Designing a nanobody against an ArsR family regulator

A histidine flanked by an aspartate and a glutamate marks one end of a binding site on an ArsR family transcriptional regulator from Bacillales. From there, the site runs across strands rich in tyrosine to a loop and a helix that carry more glutamates.

The target sequence is: MDNDIKQAIGIFKALGEENRMKITKILVTENNLCCTEISRELESIAGSTLSHHLKILTECGILSTYKDGTYKYYQVDHELLKRFAPFVLE

The starting nanobody is: EVQLVESGGGLVQPGGSLRLSCTASGMVINYVPTGWYRQAPGNQRELAATISSLGIIKYADSVKGRFTISRDKNTVYLQMNSLKPEDTAVYYCHLNVVRKYRPNREYWGQGTQVTVSS

A model of the two together, with the target as the first chain:
Amino acid sequence: MDNDIKQAIGIFKALGEENRMKITKILVTENNLCCTEISRELESIAGSTLSHHLKILTECGILSTYKDGTYKYYQVDHELLKRFAPFVLE
Amino acid sequence: EVQLVESGGGLVQPGGSLRLSCTASGMVINYVPTGWYRQAPGNQRELAATISSLGIIKYADSVKGRFTISRDKNTVYLQMNSLKPEDTAVYYCHLNVVRKYRPNREYWGQGTQVTVSS
């Protein structure tokens, strides 16, 4: 199986959920948010549910993380989205 | 924690070239405002070259045409050609991470010495 096709399948599975699509679109607009800030943007999502979604998005490569002090911040990979799901950048 | 490590400095004769590298550990920087600043002895730190999040590049007048900034996913580069004694300075890598709910987060490297002398 083509390596690009395998990666695309993982990305489509990750984006095939309403909250994960919302999280991704939020970070396209306002990069470098921590978990509590993403929760603020989403309105009405449980913290444990958000953590699960962030893990899925990170594992497939849509998100990456870095630490600053006690906070973990999330970045969206704009180049990955241009390649596999460009409609998310609109 | 995010850290910046510069390399590529050294001693070079006038007219020579050096290529500086700055690798960011723990962060992807290809959509982060980045740049190179330099500080000569007795002077304030000054901008040499920057790349915006959207890829817009700016150079100080004193280096325009001789220096080229570029970057990839984790590293920002400064190609320095036609070096002059007045380019002698410590060169610092800089990131400016923009955040919505908190002040921008700036990261600085430790600096790499560039010396241009015959």

None of these binders has been made or assayed, so every structure and outcome is a computed prediction. Residues are numbered sequentially along each chain, without an antibody numbering scheme. Each variant is built on the best design so far, called the reference, and compared with it.

In the starting model, the binder's CDR1 loop lies along the target's Tyr66, Gln75 and His78. Its CDR3 loop reaches from the target's Glu30, Asn32 and Glu41 over to Asp68, Tyr71 and Tyr73.

What happens when CDR3 takes R99P/Y107W? The predicted effect is neutral, and the reference stays. Proline gives up the salt bridge from binder Arg99 to target Asp68, along with its hydrogen bond and packing with target Tyr73. However, the binder's Trp107 rests against Asp68, which the old tyrosine only grazes, and its Arg102 finds target Asn32 and Glu37. These gains may offset the losses.

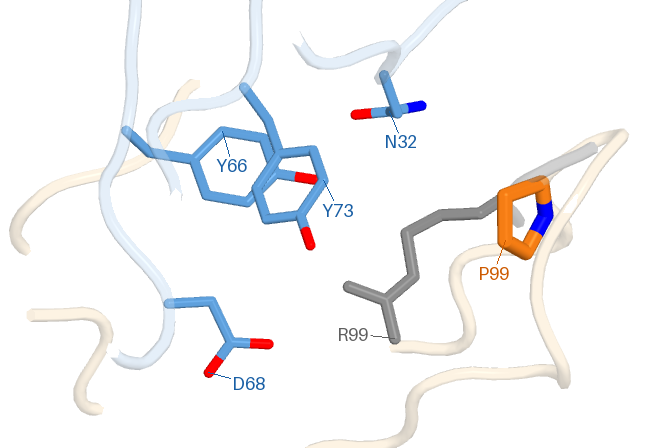
R99P is shown with the old side chain in gray, the new one in orange, and target Asn32, Tyr66, Asp68 and Tyr73 in blue. Each close-up shows one of several predicted models, with close polar atoms joined by dashes; the text counts only contacts that most of the models share.

Does replacing a valine in each of these loops, V32T/V97A, make a difference? The modelled interaction stays about the same, so neither edit is kept. Binder position 32 only brushes target Gln75 either way, while the smaller Ala97 loosens its contact with target Asn32. Binder Arg99 simply trades a hydrogen bond to target Tyr73 for one to Tyr66.

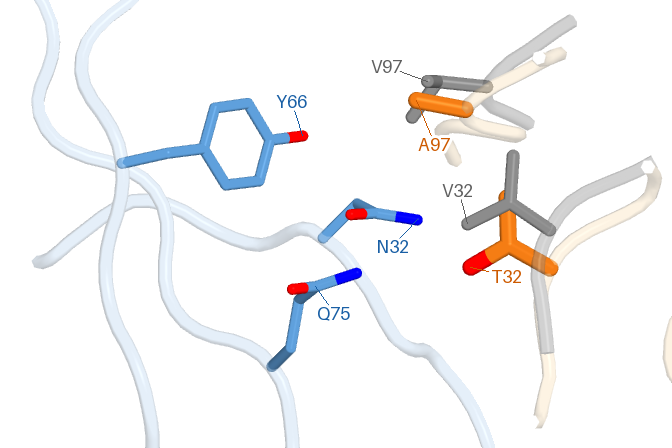
V32T/V97A is shown near target Asn32, Tyr66 and Gln75.

How does N30R/Y31N/N96Y fare? Its predicted effect is negligible, and the start remains the reference. In CDR1, Arg30 forms a salt bridge with target Asp77 that asparagine cannot, and Asn31 keeps the tyrosine's contact with target His78 while hydrogen bonding to its backbone. Tyr96 in CDR3 has no lasting contact with the target. The contacts do not explain why these additions bring no gain.

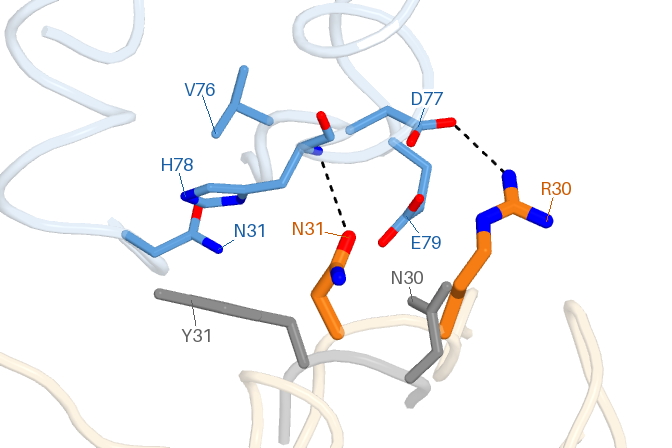
N30R/Y31N appears with target Asn31, Val76, Asp77, His78 and Glu79.

What follows from M27H/R102T? The modelled interaction gets much weaker, and the variant is dropped. In the reference, binder Met27 lies against target Tyr66, while binder Arg102 rests on target Tyr71 and Tyr73 and hydrogen bonds to the latter. Methionine and arginine both suit aromatic surfaces, so either loss could matter. The variant cannot be placed reliably on the target, leaving its contacts unknown.

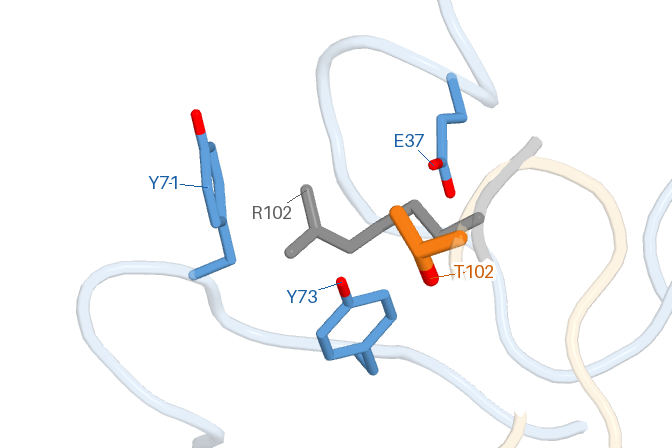
R102T is shown beside target Glu37, Tyr71 and Tyr73.

What about introducing opposite charges with G26K/Y101D? The predicted effect is negative. Binder Tyr101 normally lies across target Leu33, Glu37, Arg40 and Glu41 and hydrogen bonds to Glu41. Aspartate holds none of these contacts, plausibly because it is short and repelled by the glutamates. The binder shifts, and its Arg99 loses the salt bridge to target Asp68. Lys26 in CDR1, like the glycine, hardly meets the target.

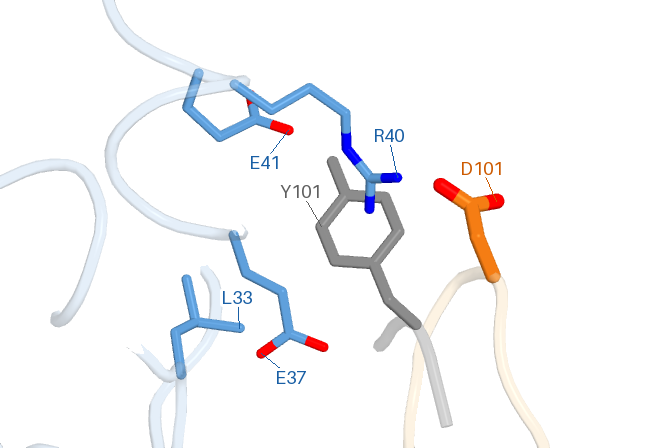
Y101D is shown with target Leu33, Glu37, Arg40 and Glu41.

How does CDR3 respond to Y101F/Y107P? Here the predicted effect is strongly negative, and no trustworthy binding arrangement emerges. Phenylalanine keeps the ring at binder position 101 but lacks the hydroxyl that probably bonds to target Glu41. Proline replaces a tyrosine at the fringe of the interface and could distort the loop. The two explanations cannot be separated.

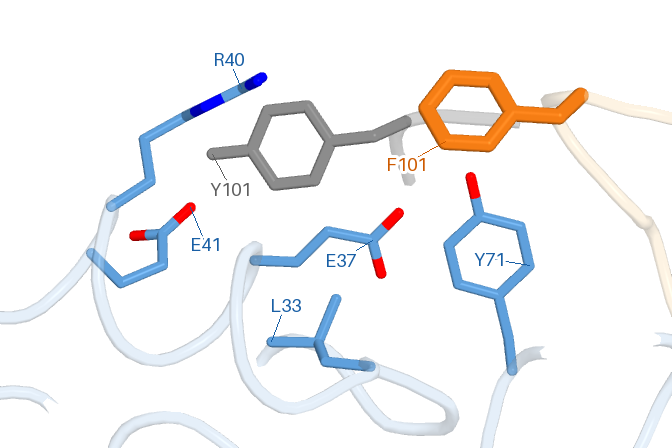
Y101F is laid onto the reference pose beside target Leu33, Glu37, Arg40, Glu41 and Tyr71.

What do the neighbouring edits K100R/Y101T do? They make the modelled interaction far weaker. Binder Arg100 keeps the lysine's salt bridge to target Glu41 and adds one to Glu30, but binder Thr101 only skims the helix that tyrosine covers. The backbone hydrogen bond from binder Val98 to target Asn32 also disappears. Extra charge pairing apparently cannot make up for those losses.

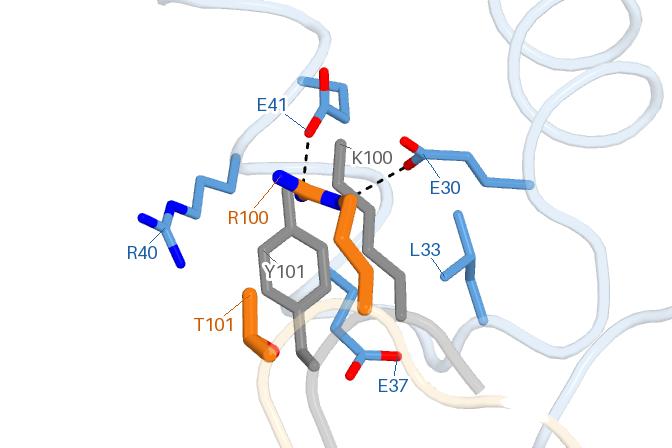
K100R/Y101T appears among target Glu30, Leu33, Glu37, Arg40 and Glu41.

What comes of V32T/P33N in CDR1? The modelled interaction gets stronger, and this variant becomes the reference. Binder Thr32 still only brushes target Gln75, and position 33 has no steady target contact before or after. Nearby, though, binder Met27 now settles against Gln75. The edits may work indirectly through loop shape, since replacing a proline frees the backbone.

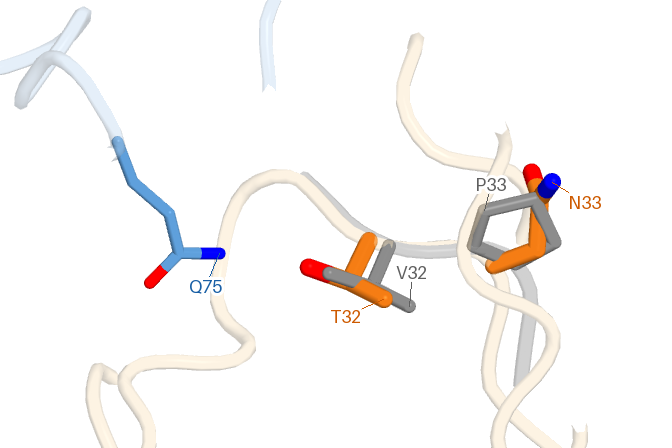
V32T/P33N is shown near target Gln75.

With those edits carried forward, what does V28T/K100I bring? It has a large negative predicted effect. Binder Thr28 hydrogen bonds to target Gln75, as the valine does through its backbone. Binder Ile100 still leans on target Glu30 but cannot form the lysine's salt bridge to Glu41. Placing a hydrophobic side chain among acids is a likely cost, although the CDR1 edit may contribute.

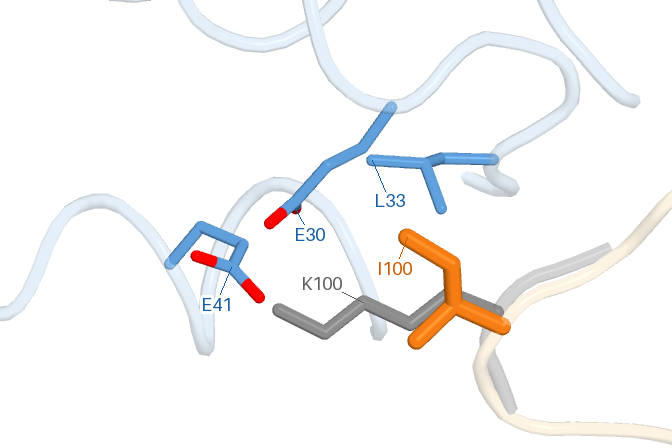
K100I is shown with target Glu30, Leu33 and Glu41.

Does exchanging two tyrosines, Y31F/Y107G, matter? The modelled interaction weakens sharply. Binder residue 31 moves from target His78 to Asp77, and the binder's Met27 and Val28 lose their packing and backbone hydrogen bond, respectively, with target Gln75. Gly107 gives up only faint contacts, but glycine might also make CDR3 too flexible.

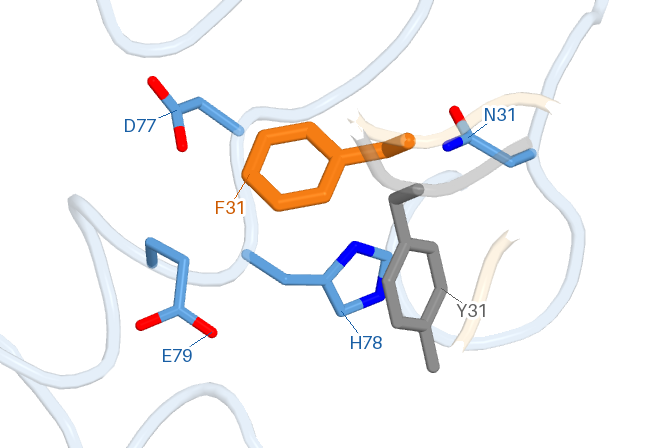
Y31F appears beside target Asn31, Asp77, His78 and Glu79.

What does N30R/Y31N do on the present reference? The predicted effect is positive, and both edits are carried forward. Where binder Asn30 scarcely reaches target Glu79, arginine forms salt bridges with Asp77 and Glu79. Binder Asn31 leaves the tyrosine's place on target His78 to lie along Gln75, Val76 and Asp77, with a hydrogen bond to Ser64 and a backbone hydrogen bond to Gln75. Binder Thr32 now bonds to Gln75 too, and Leu54 in CDR2 covers His78.

The same pair is neutral when combined with N96Y on the starting design. One possible reading is that V32T/P33N lets the loop seat these side chains differently, though the absence of N96Y is also a difference.

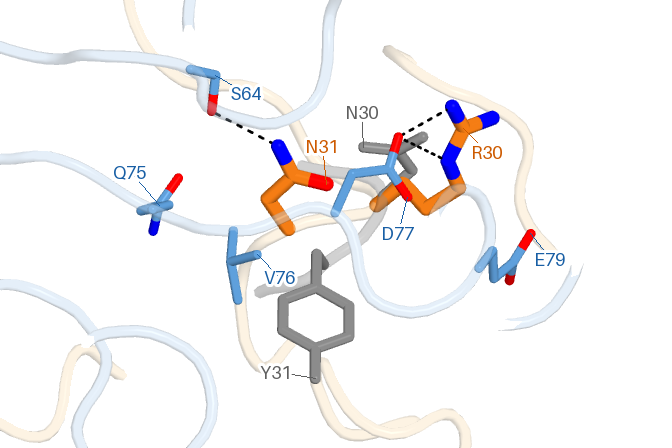
N30R/Y31N is shown with the old binder laid onto the new pose, near target Ser64, Gln75, Val76, Asp77 and Glu79.

How do the rings introduced by T32Y/L54H affect things? The modelled interaction gets weaker, so the reference stands. Binder Tyr32 keeps the threonine's hydrogen bond to target Gln75 and adds packing against Tyr66 and Gln75, while binder His54 meets target His78 as leucine does. Binder Arg99 comes away from target Asn32, but the contacts offer no clear explanation.

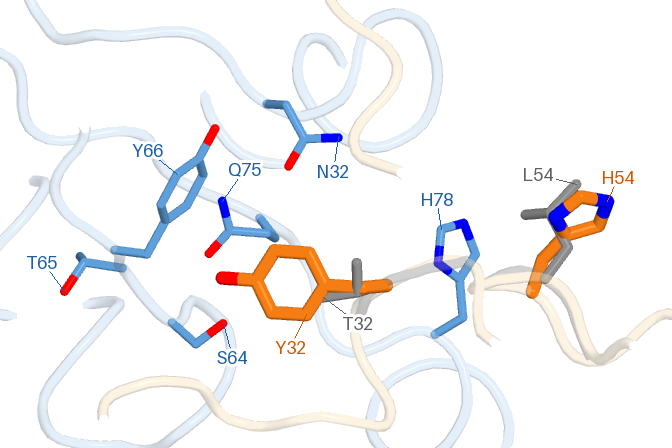
T32Y/L54H is shown with target residues including Asn32, Tyr66, Gln75 and His78.

What if two basic residues become asparagine, R30N/K100N? The predicted effect is heavily negative. Binder position 30 loses its salt bridges to target Asp77 and Glu79, and the binder's adjacent Asn31 loses its bond to target Ser64 and much of its packing. Binder Asn100 hydrogen bonds to target Glu30, but the lysine's salt bridge to Glu41 is gone. Removing positive charge at both acidic ends of the site probably accounts for the drop.

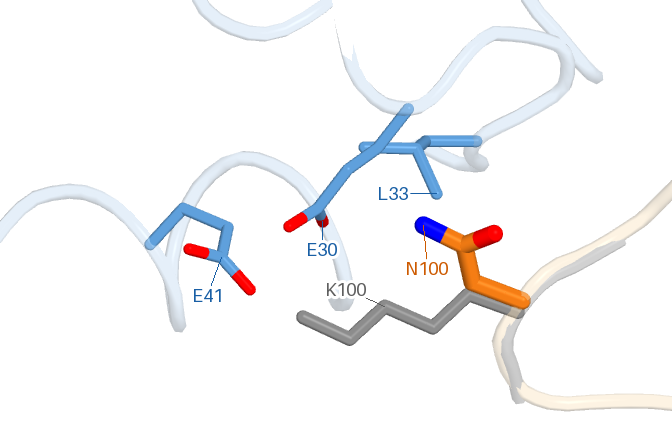
K100N appears with target Glu30, Leu33 and Glu41.

Where does I56S/N96Y/V97A lead? The modelled interaction strengthens, making this variant the reference. Neither position 56 in CDR2 nor position 96 in CDR3 steadily touches the target before or after, and binder Ala97 rests on target Asn32 as valine does. The gains lie elsewhere: binder Arg99 hydrogen bonds to target Tyr66 and packs against Asp68, and binder Arg102 hydrogen bonds to target Tyr71. This suggests a better seated CDR3, with no single edit able to claim the credit.

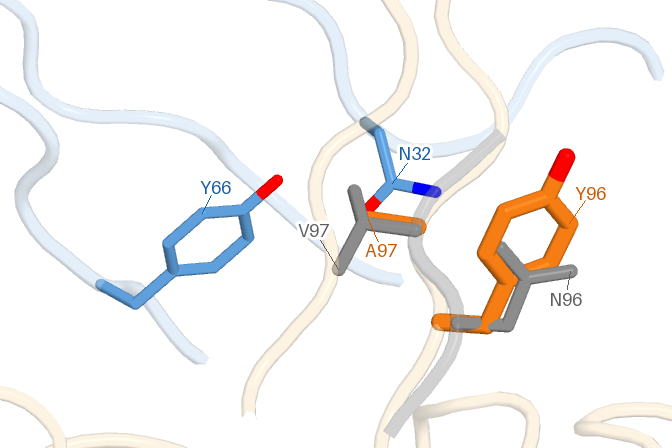
N96Y/V97A is shown near target Asn32 and Tyr66.

What happens on restoring two original residues with R30N/Y96N? The predicted effect is negative, and neither reversion is kept. Binder Asn30 manages a hydrogen bond to target Glu79 in place of the arginine's salt bridges to Asp77 and Glu79. Position 96 still makes no steady target contact, though binder Arg99 loses its packing against target Asp68. The result fits a preference for arginine at position 30 without isolating it.

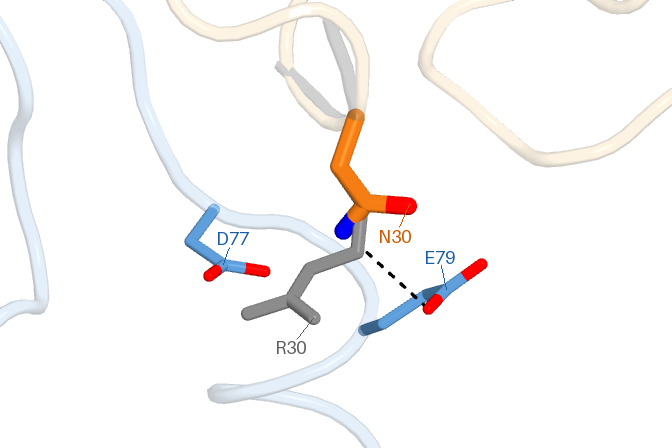
R30N is shown beside target Asp77 and Glu79.

Does G26D/R105K shift the balance? The modelled interaction is essentially unchanged, and the reference stays. Binder Lys105 reproduces the arginine's packing and salt bridge with target Asp68, suggesting that either positive side chain serves. Binder Asp26, like glycine, only grazes target Thr65 and Tyr66.

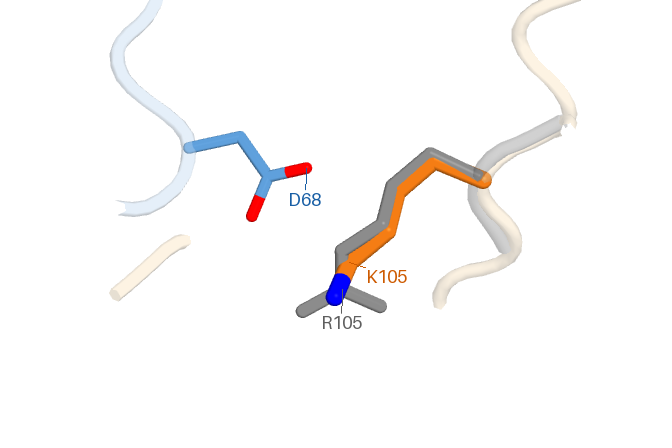
R105K is shown next to target Asp68.

How does S53H/A97L/Y101M compare? Its modelled interaction is weaker, and it is set aside. His53 in CDR2 makes firmer contact with target Asn31 than serine does, and binder Leu97 adds packing on target Tyr66, while binder Arg99 loses its hydrogen bond there. Binder Met101 holds target Glu37 through packing and a backbone hydrogen bond, but gives up the tyrosine's contacts with Leu33, Arg40 and Glu41. That smaller footprint may outweigh the new packing.

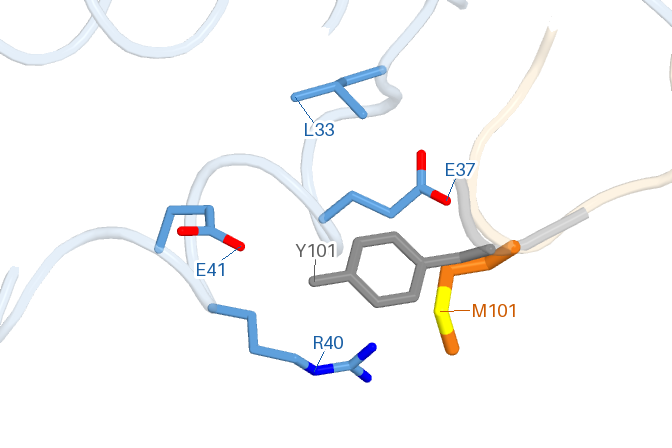
Y101M appears with target Leu33, Glu37, Arg40 and Glu41.

The best design overall carries N30R/Y31N/V32T/P33N/I56S/N96Y/V97A. Its modelled interaction is far stronger than that of the start, and its interface is predicted with confidence.

Its sequence is: EVQLVESGGGLVQPGGSLRLSCTASGMVIRNTNTGWYRQAPGNQRELAATISSLGSIKYADSVKGRFTISRDKNTVYLQMNSLKPEDTAVYYCHLYAVRKYRPNREYWGQGTQVTVSS

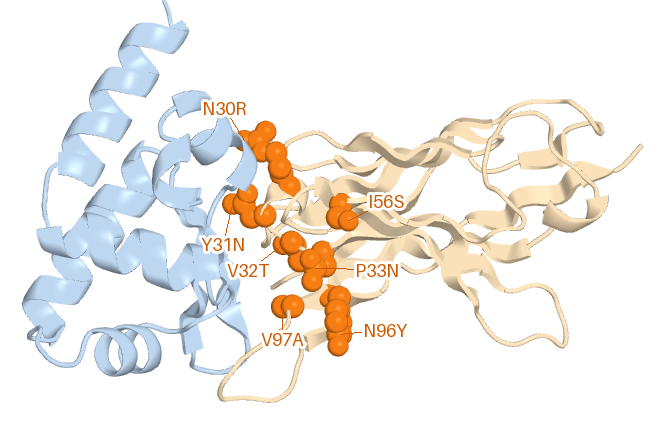
The whole final complex is shown with the target in pale blue, the binder in pale orange, and the side chains that differ from the start as orange spheres.

For this target, the predictions favor a binder that meets each acidic patch with positive charge. That means arginine at binder position 30 for target Asp77 and Glu79, lysine at 100 for target Glu41, and arginine or lysine at 105 for target Asp68. They also favor tyrosine at binder position 101, which both covers the target's Leu33, Glu37 and Arg40 and hydrogen bonds to Glu41. Arginines at binder positions 99 and 102 suit the target's strand tyrosines, although Arg99 appears replaceable in at least one setting.

In CDR1, the predictions favor small polar side chains, Asn31 and Thr32, which hydrogen bond with the target's strands at Ser64 and Gln75. Binder Asn33, Ser56 and Tyr96 accompany predicted gains without steady target contact, so positions that may shape the loops deserve attention too.

The predictions argue against replacing binder Tyr101, removing the charge at binder position 30 or 100, and putting proline or glycine at 107. They also give no reason to add bulk merely to gain contacts. Because every variant combines edits, each of these preferences is an inference, best supported where several variants agree.